Minibinder design against an alphaproteobacterial SMI1/KNR4 family protein

The binder covers a surface of this SMI1/KNR4 family protein that is built mainly from helices and loops, where acidic side chains border a patch of aromatic and aliphatic ones. The starting design is a 92-residue minibinder that lays its first helix across this surface. All structures and outcomes here are computed, and none has been tested experimentally.

Target sequence: MEVHDLTGWDQNEGASRDALIDLEKVAPFSLPESYVSFLSASNGGEGPLSIDPYWLILYSAEEVVEIDRSASFHEFFPDCFVIGGSGGGLAVALTADQSRGIKVVLFDMTNVDLQESSIEIAQSFEDLLALLENRND

Starting binder sequence: SRRRSRRRRRRLEYILLLMIAARLKRALRKLKKKLENGEEVTDEELEELVNLYEKIAEAVENGEFKEEEDAEKQKRKVEEGRKVIERIRELR

This is the structural model for those sequences.
């Protein structure tokens, strides 16, 4: 799925090569090609999502790196790489599953019990993009 | 752009507030368990709890949590924090 097909997406200019290199250096696993390609076309953005929480914000590559450095997510949520959120207290993250590859989870940033708050919302970043809704203006 | 940079800073600041709230929850869980087990709470541990407690109590009072559900959750943690701090001080 390409960014120009997402009429509901409030997009950014694409991420620079240097921003993507920095992002891959901090990630705890190899990033999905679909995620990197998406950032190359739109360096983050936001739009409506067809499932709860009904809104998705994807952070820019630079924001992801800064948040990873500044917030201690790995202290509470090992093996998660936060890439976005709902705009409130919920984080959207990539996580590795040895049997299933990189999946997308949603969790409460204030809840230290990941197993209690974490919900898989997509089996891949590509599947997450398929949950984005188009809008007409 | 300056508008996007300002939004990014505000987003980061809110995320950091939420992580302080997460640290408060962890500190409360740890120190409540130590009290239950009769273990000693160090000055450093108490100081950390007080610092986290004060930051979240101020944030609750100032209405800094954006969602009502989150604000109510943090109000309860602040009250819990107050009681734990009082308990630790009584034992010293």
């Amino acid at each position: 799925m390409e960014v120009h097909d997402l009429t509901g997406w409030d997009q950014n200019e694409g991420a620079s090569r240097d921003a993507l290199i920095d992002l891959e250096k901090v990630a705890p696993f190899s990033l999905p090609e679909s995620y990197v390609s998406f950032l190359s076309a739109s360096n983050g953005g936001e739009g409506p999502l067809s499932i709860d929480p009904y809104w998705l914000i994807l952070y820019s590559a630079e924001e992801v790196v800064e948040i990873d450095r500044s917030a201690s997510f790995h202290e509470f949520f090992p093996d998660c790489f936060v890439i976005g959120g709902s705009g409130g207290g919920l984080a959207v993250a990539l996580t590795a599953d040895q049997s299933r590859g990189i999946k997308v989870v949603l969790f409460d940033m204030t809840n230290v019990d990941l197993q209690e708050s974490s919900i898989e919302i997509a089996q891949s970043f590509e599947d997450l993009l398929a949950l984005l809704e188009n809008r007409n203006d | 752009s300056r508008r996007r940079s300002r939004r990014r800073r505000r987003r980061l600041e809110y995320i950091l507030l939420l992580m302080i709230a997460a640290r408060l929850k962890r500190a409360l869980r740890k120190l409540k368990k130590k009290l239950e087990n009769g273990e000693e709470v160090t000055d450093e541990e108490l100081e950390e709890l007080v610092n986290l407690y004060e930051k979240i109590a101020e944030a609750v009072e100032n209405g800094e949590f954006k969602e009502e559900e989150d604000a109510e959750k943090q109000k309860r943690k602040v009250e819990e924090g107050r009681k734990v701090i009082e308990r630790i001080r009584e034992l010293r």

At the start, binder R8 and R11 lie by target E63. Binder L12, I15, L18 and M19 meet the patch formed by target Y59, I67, F73, F76 and M109, and binder R23, R26 and R29 form salt bridges with target E75 or D113. Every replacement is in the binder. Each mutant is built on and compared with the current lead, the best design up to that point.

1. With L12Y in place, the target is predicted to be engaged far worse than by the starting design, which remains the current lead. L12, in helix 1, rests against target E66 and I67. The mutant cannot be placed reliably on the target, perhaps because tyrosine's long, rigid ring does not fit the space leucine occupies.

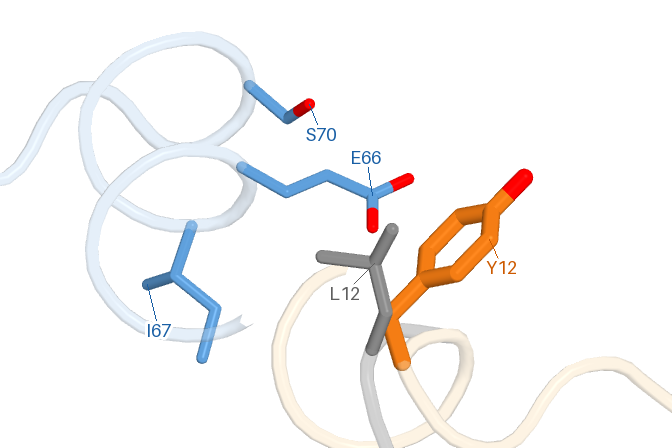
Binder L12Y laid onto the earlier pose near target E66, I67 and S70, with the old side chain gray, the new one orange and target residues blue. Throughout, dashed lines are the polar contacts of just the one model drawn; the text goes by what most predictions agree on, which may be fewer bonds.

2. In silico, R4F, L16Q and K77R together should raise affinity, and this mutant becomes the current lead. In helix 3, R77 hydrogen-bonds to target T110, including its backbone, where lysine had no lasting contact. Binder Q74 also gains a hydrogen bond to T110. Q16 gives up leucine's packing on target S70 and A71, and F4, in the N-terminal loop, has no stable partner in this model. The bonds to T110 are a plausible source of the gain, but no replacement is tested alone.

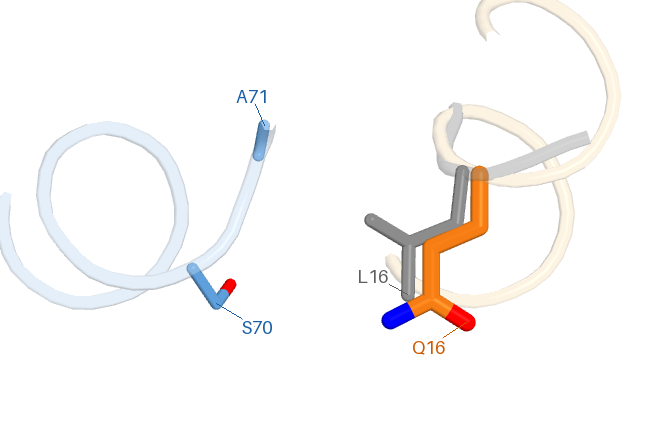
Binder L16Q beside target S70 and A71.

3. For the L12H mutant, the interface is predicted to bind worse, so the current lead stays. Histidine keeps the contact with target E66 but loses I67, probably because a flat, polar ring is a poor partner for an aliphatic side chain. Binder Y14 and L18 also come away from target G88 and G89, and binder R23 loses its hydrogen bond to target S72.

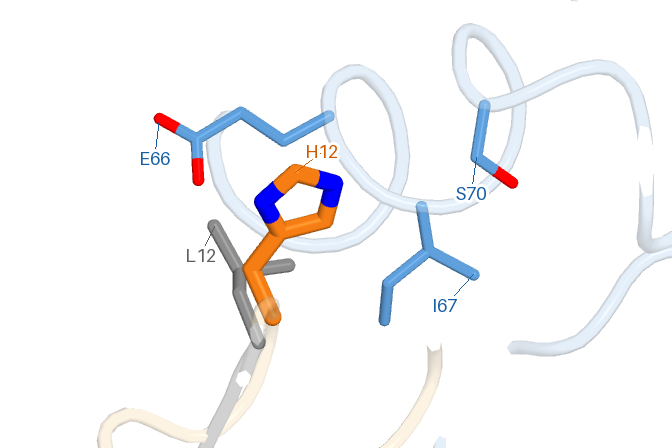
Binder L12H with target E66, I67 and S70.

4. Computed for L18A, R26N and Q74R: much weaker binding, and the set is dropped. No dependable complex emerges. In the current lead, L18 covers target G89, M109 and T110, R26 pairs with target E75, and Q74 bonds to target T110. Alanine removes nonpolar bulk and asparagine removes charge and reach, but the blame cannot be divided among the replacements.

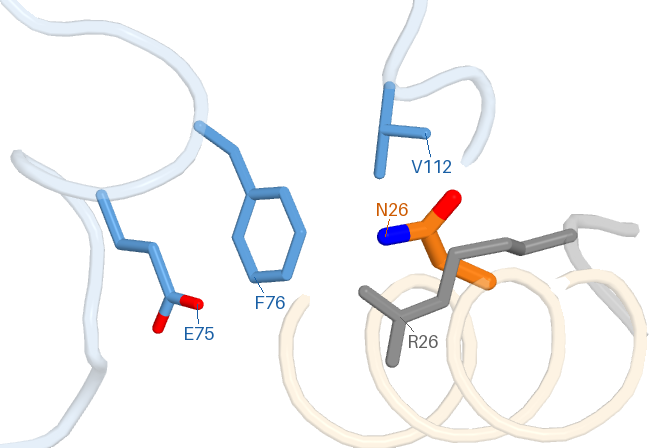
Binder R26N near target E75, F76 and V112.

5. With R8E in place, the target is predicted to be engaged better than by the current lead, which this mutant succeeds. R8 only leans on target E63. E8 keeps that contact and adds a hydrogen bond to target S60. The binder's N-terminal loop also settles in, with R2 bonding to S60 and both R2 and F4 lying against target E62. These gains apparently outweigh the like charges of E8 and E63 and the loss of some packing by binder L18 and M19.

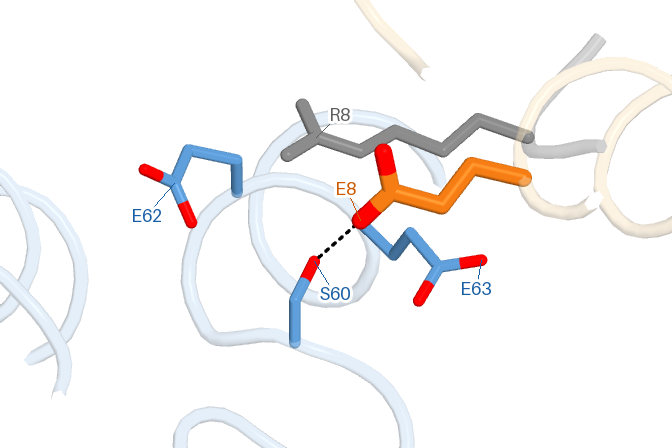
Binder R8E with target S60, E62 and E63.

6. In silico, R26K should leave affinity about the same, and it is not adopted. Lysine preserves the salt bridge to target E75 and the packing on F76, though it loses touch with V112. Either long, positive side chain seems to serve here.

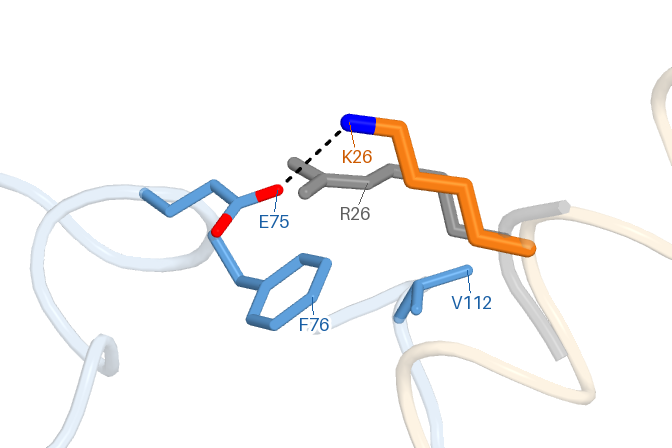
Binder R26K with target E75, F76 and V112.

7. For the mutant with E8A, Q16L and R77D, the interface is predicted to bind far worse, and none is kept. In the current lead, E8 hydrogen-bonds to target S60, Q16 now to target S70, and R77 to the backbone of target T110. Alanine and leucine side chains cannot make such bonds, and aspartate cannot donate one to a carbonyl. The complex is too uncertain to show which loss matters most.

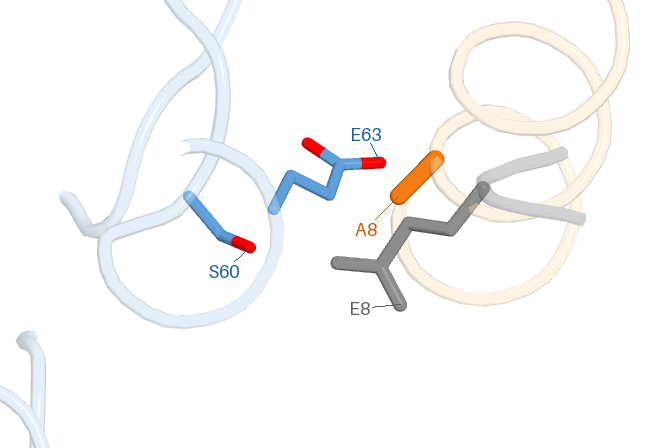
Binder E8A near target S60 and E63.

8. Computed for Y14F, Q16R and R23N: much weaker binding, leaving the current lead unchanged. Y14 lies against target G88, Q16 bonds to target S70, and R23 bonds to target S72 while resting on F76. The mutant loses a hydroxyl, lengthens position 16 and shortens position 23. It finds no convincing placement, so the cause stays open.

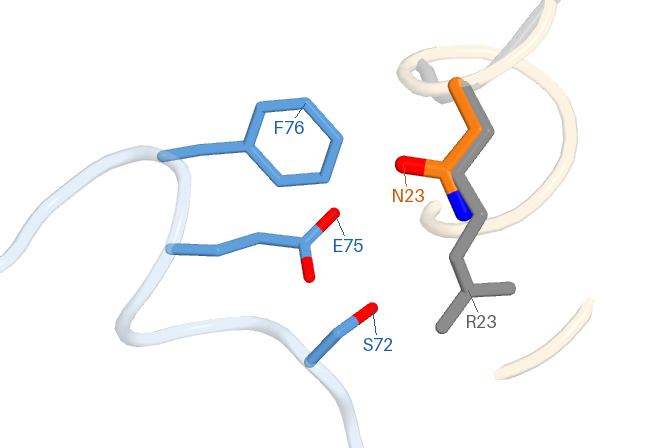
Binder R23N laid onto the earlier pose near target S72, E75 and F76.

9. With R11M in place, the target is predicted to be engaged far worse, and the replacement is discarded. R11 lies along target I57 and Y59 and forms a salt bridge with E63. Methionine offers similar nonpolar length without the charge, and no reliable complex forms, which suggests that the salt bridge is an important anchor.

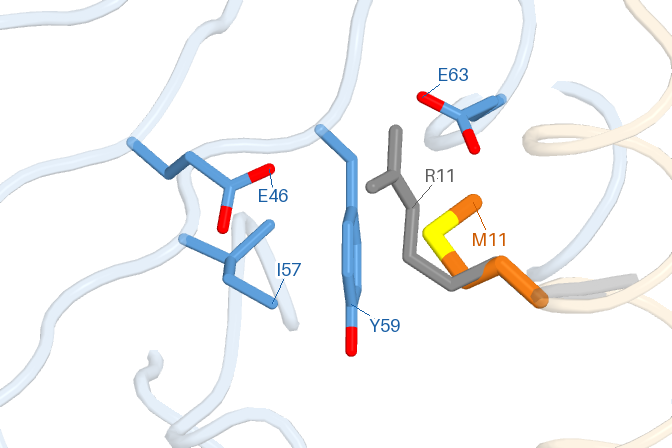
Binder R11M laid onto the earlier pose near target E46, I57, Y59 and E63.

10. In silico, R2W, F4H and D70L together should lower affinity, so the current lead stands. R2 bonds to target S60 and pairs with E62, while F4 covers target E62, E63 and E66. Neither W2 nor H4 holds on to the target, and binder E8 loses its bond to S60. In helix 3, L70 only grazes the target where aspartate bonded to the backbone of G89. Either site could account for the decline.

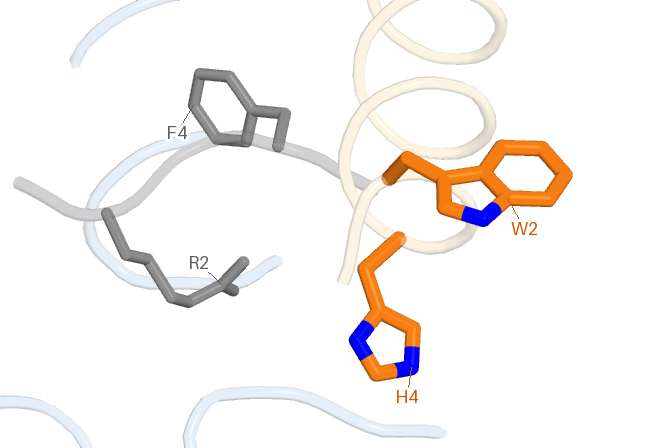
Binder R2W and F4H, with the old binder laid onto the new pose and no target residue near enough to draw.

11. For the L12V mutant, the interface is predicted to bind worse, and leucine stays. Valine touches target E66 but no longer I67. Since it is nonpolar yet shorter, this result and those for tyrosine and histidine suggest that the site needs leucine's particular reach and shape.

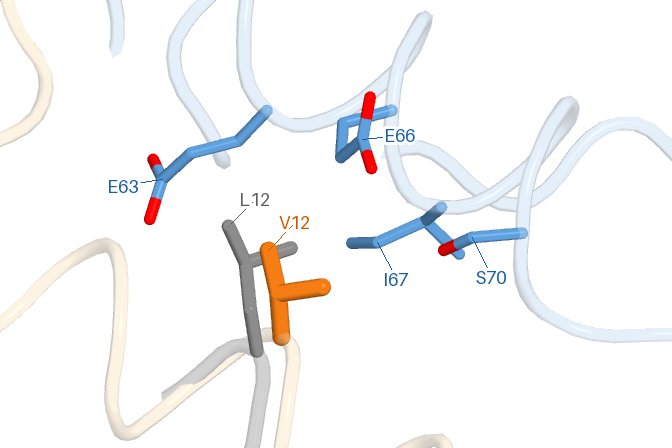
Binder L12V with target E63, E66, I67 and S70.

12. Computed for M19R, R26K and K73V: tighter binding, making this mutant the current lead. R19 keeps methionine's packing on target A71, F73 and F76 and adds hydrogen bonds to the backbone of A71 and M109. Arginine can lay its hydrocarbon stem against rings while its tip reaches carbonyls. K26 keeps the salt bridge to target E75, whereas V73 gives up the one to target D108, and binder A22 and R23 leave target F76. R26K alone was neutral and V73 has no lasting contact, so R19 is the likeliest contributor, though it is not isolated.

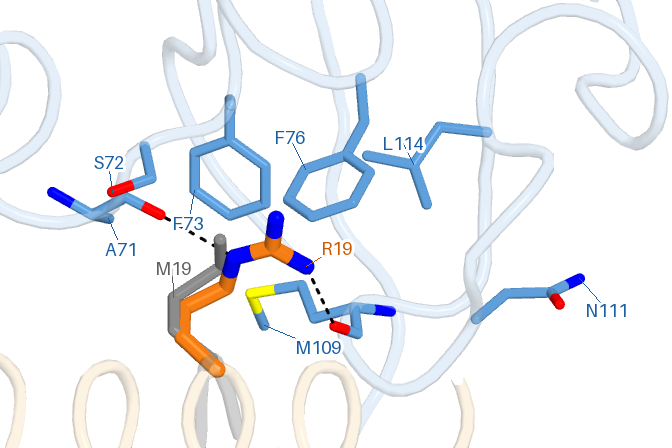
Binder M19R among target A71, F73, F76 and M109.

13. With F4L, R19M and E68A in place, the target is predicted to be engaged far worse, and the set is rejected. L4 touches the same target glutamates as F4, and binder position 68 has no regular contact before or after. M19 still meets target F73 and F76 but lacks arginine's backbone bonds, and binder Q16 loses its bond to the backbone of target S70. The contacts point toward position 19 without excluding the others.

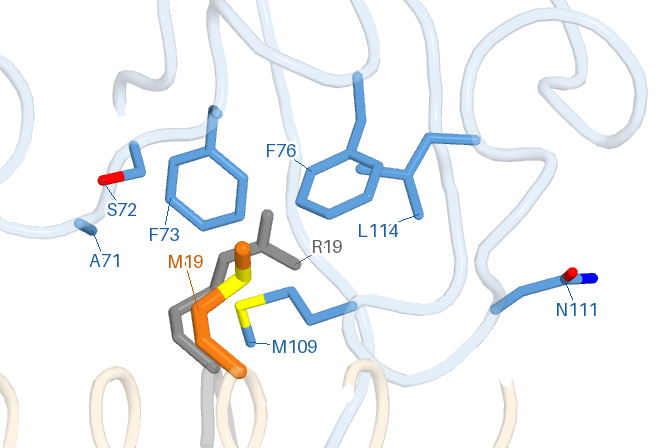
Binder R19M among target A71, F73, F76 and M109.

14. In silico, E8I, I15L and L18V together should sharply lower affinity, and they are not carried forward. I15 sits among target Y59, I67, F73 and M109, with L18 on target M109 and T110. Changes in branching and length could spoil that fit, but isoleucine at position 8 also removes the bond to target S60. With no trustworthy placement, these effects cannot be separated.

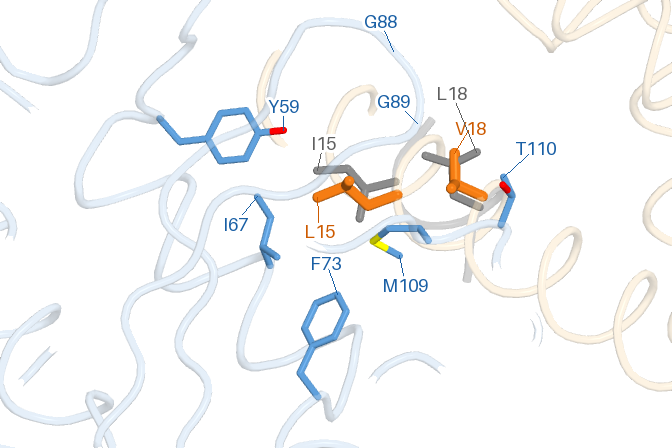
Binder I15L and L18V near target Y59, I67, F73, M109 and T110.

15. For the E8Y mutant, the interface is predicted to bind far worse, so glutamate stays. Tyrosine still touches target E63 and removes the like-charge pairing, but the bond to target S60 disappears. Binder R2 also lets go of S60 and E62, and a new bond from binder R19 to the backbone of target N111 does not compensate. E8 thus appears to help hold the N-terminal loop on the target.

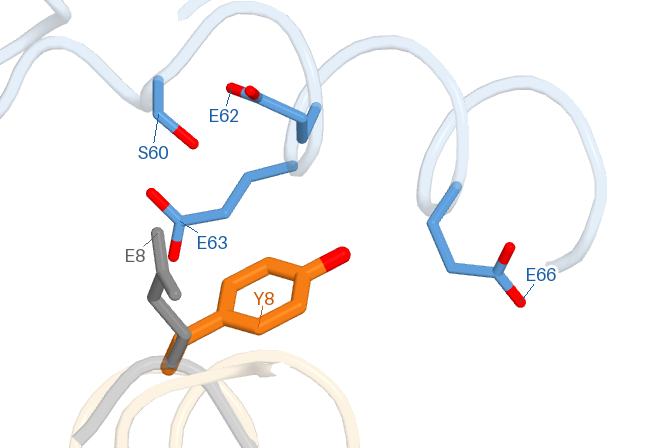
Binder E8Y with target S60, E62, E63 and E66.

16. Computed for R19M, K26R and K66H: much weaker binding, and the current lead is retained. R26 keeps the salt bridge to target E75, and binder loop position 66 only brushes target G87 in either form. M19 again lacks the backbone bonds and now misses target F76, while binder I15 loses target F73 and binder Q16 its bonds to target S70. This second decline with R19M supports a role for arginine, although other replacements again accompany it.

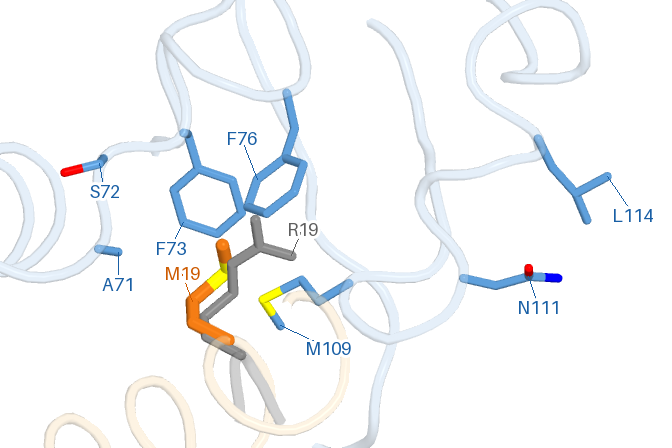
Binder R19M with target A71, S72, F73, F76 and M109.

17. With Q16M, K25L and R29Y in place, the target is predicted to be engaged far worse, and none is adopted. In the current lead, Q16 bonds to target S70, K25 to target N111, and R29 pairs with target D113. The mutant has no well-defined position on the target, possibly because more hydrophobic side chains cannot stand in for these polar links. Their separate effects are unknown.

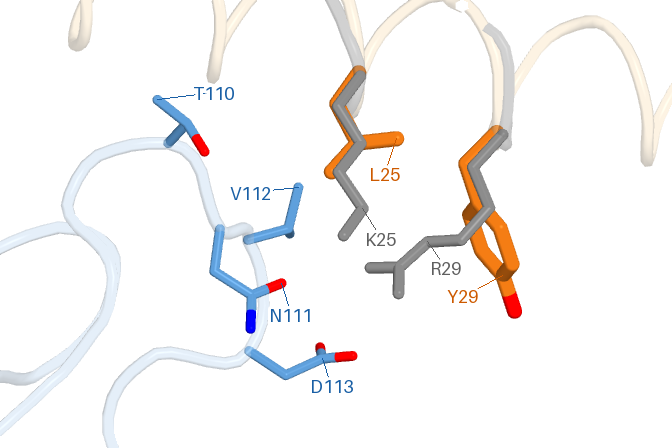
Binder K25L and R29Y laid onto the earlier pose near target N111, V112 and D113.

18. In silico, K25R should greatly lower affinity, and lysine stays. K25 bonds to target N111 and rests on V112. In the mutant the binder sits differently, with R25 pairing with target E46 and touching I57. Keeping the charge is evidently not enough, though the contacts do not explain why the binder moves.

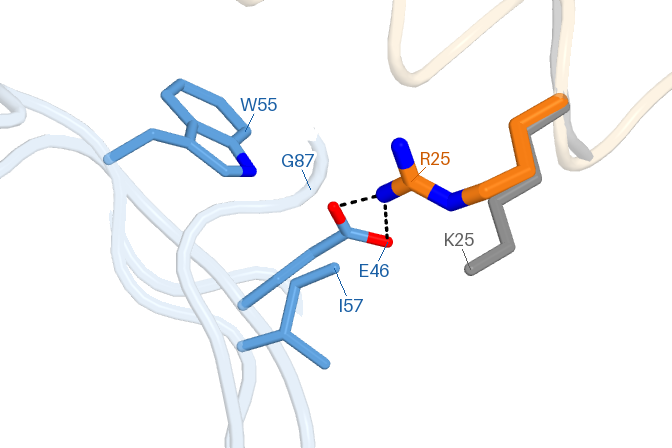
Binder K25R with target E46, W55, I57 and G87, with the old binder laid onto the new pose.

The best design overall is mutant 12, which carries R4F, R8E, L16Q, M19R, R26K, K73V and K77R. It is predicted to bind far better than the starting design, with a confidently modelled interface.

Final binder sequence: SRRFSRRERRRLEYIQLLRIAARLKKALRKLKKKLENGEEVTDEELEELVNLYEKIAEAVENGEFKEEEDAEVQKRRVEEGRKVIERIRELR

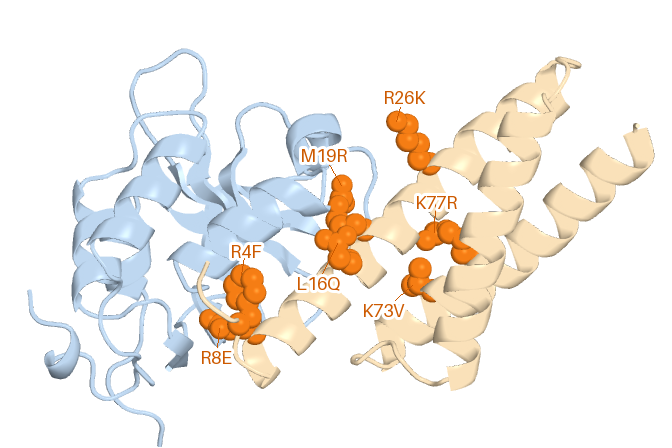
The final complex, with the target pale blue, the binder pale orange and side chains that differ from the start as orange spheres.

The predictions favor a helix with a closely fitted nonpolar center and polar anchors on either side. Single replacements give the firmest guidance. They favor glutamate at binder position 8 for target S60, arginine at 11 for target E63, leucine at 12 for target E66 and I67, and lysine at 25 for target N111 and V112. Position 26 accepts lysine or arginine opposite target E75.

Combined replacements give more tentative support to the rest. Binder I15 and L18 cover the patch around target M109, and R19 joins packing on target F73 and F76 with backbone hydrogen bonds. Binder Q16 bonds to target S70, R29 pairs with target D113, and R2 and F4 hold the N-terminal loop at target E62.

The predictions argue against rings or a shorter side chain at binder position 12, removing the charge at 11, and trading polar anchors for hydrophobic groups. They also caution against choosing by charge alone: on this acidic target, glutamate is favored over arginine at position 8, and arginine does not substitute for lysine at 25.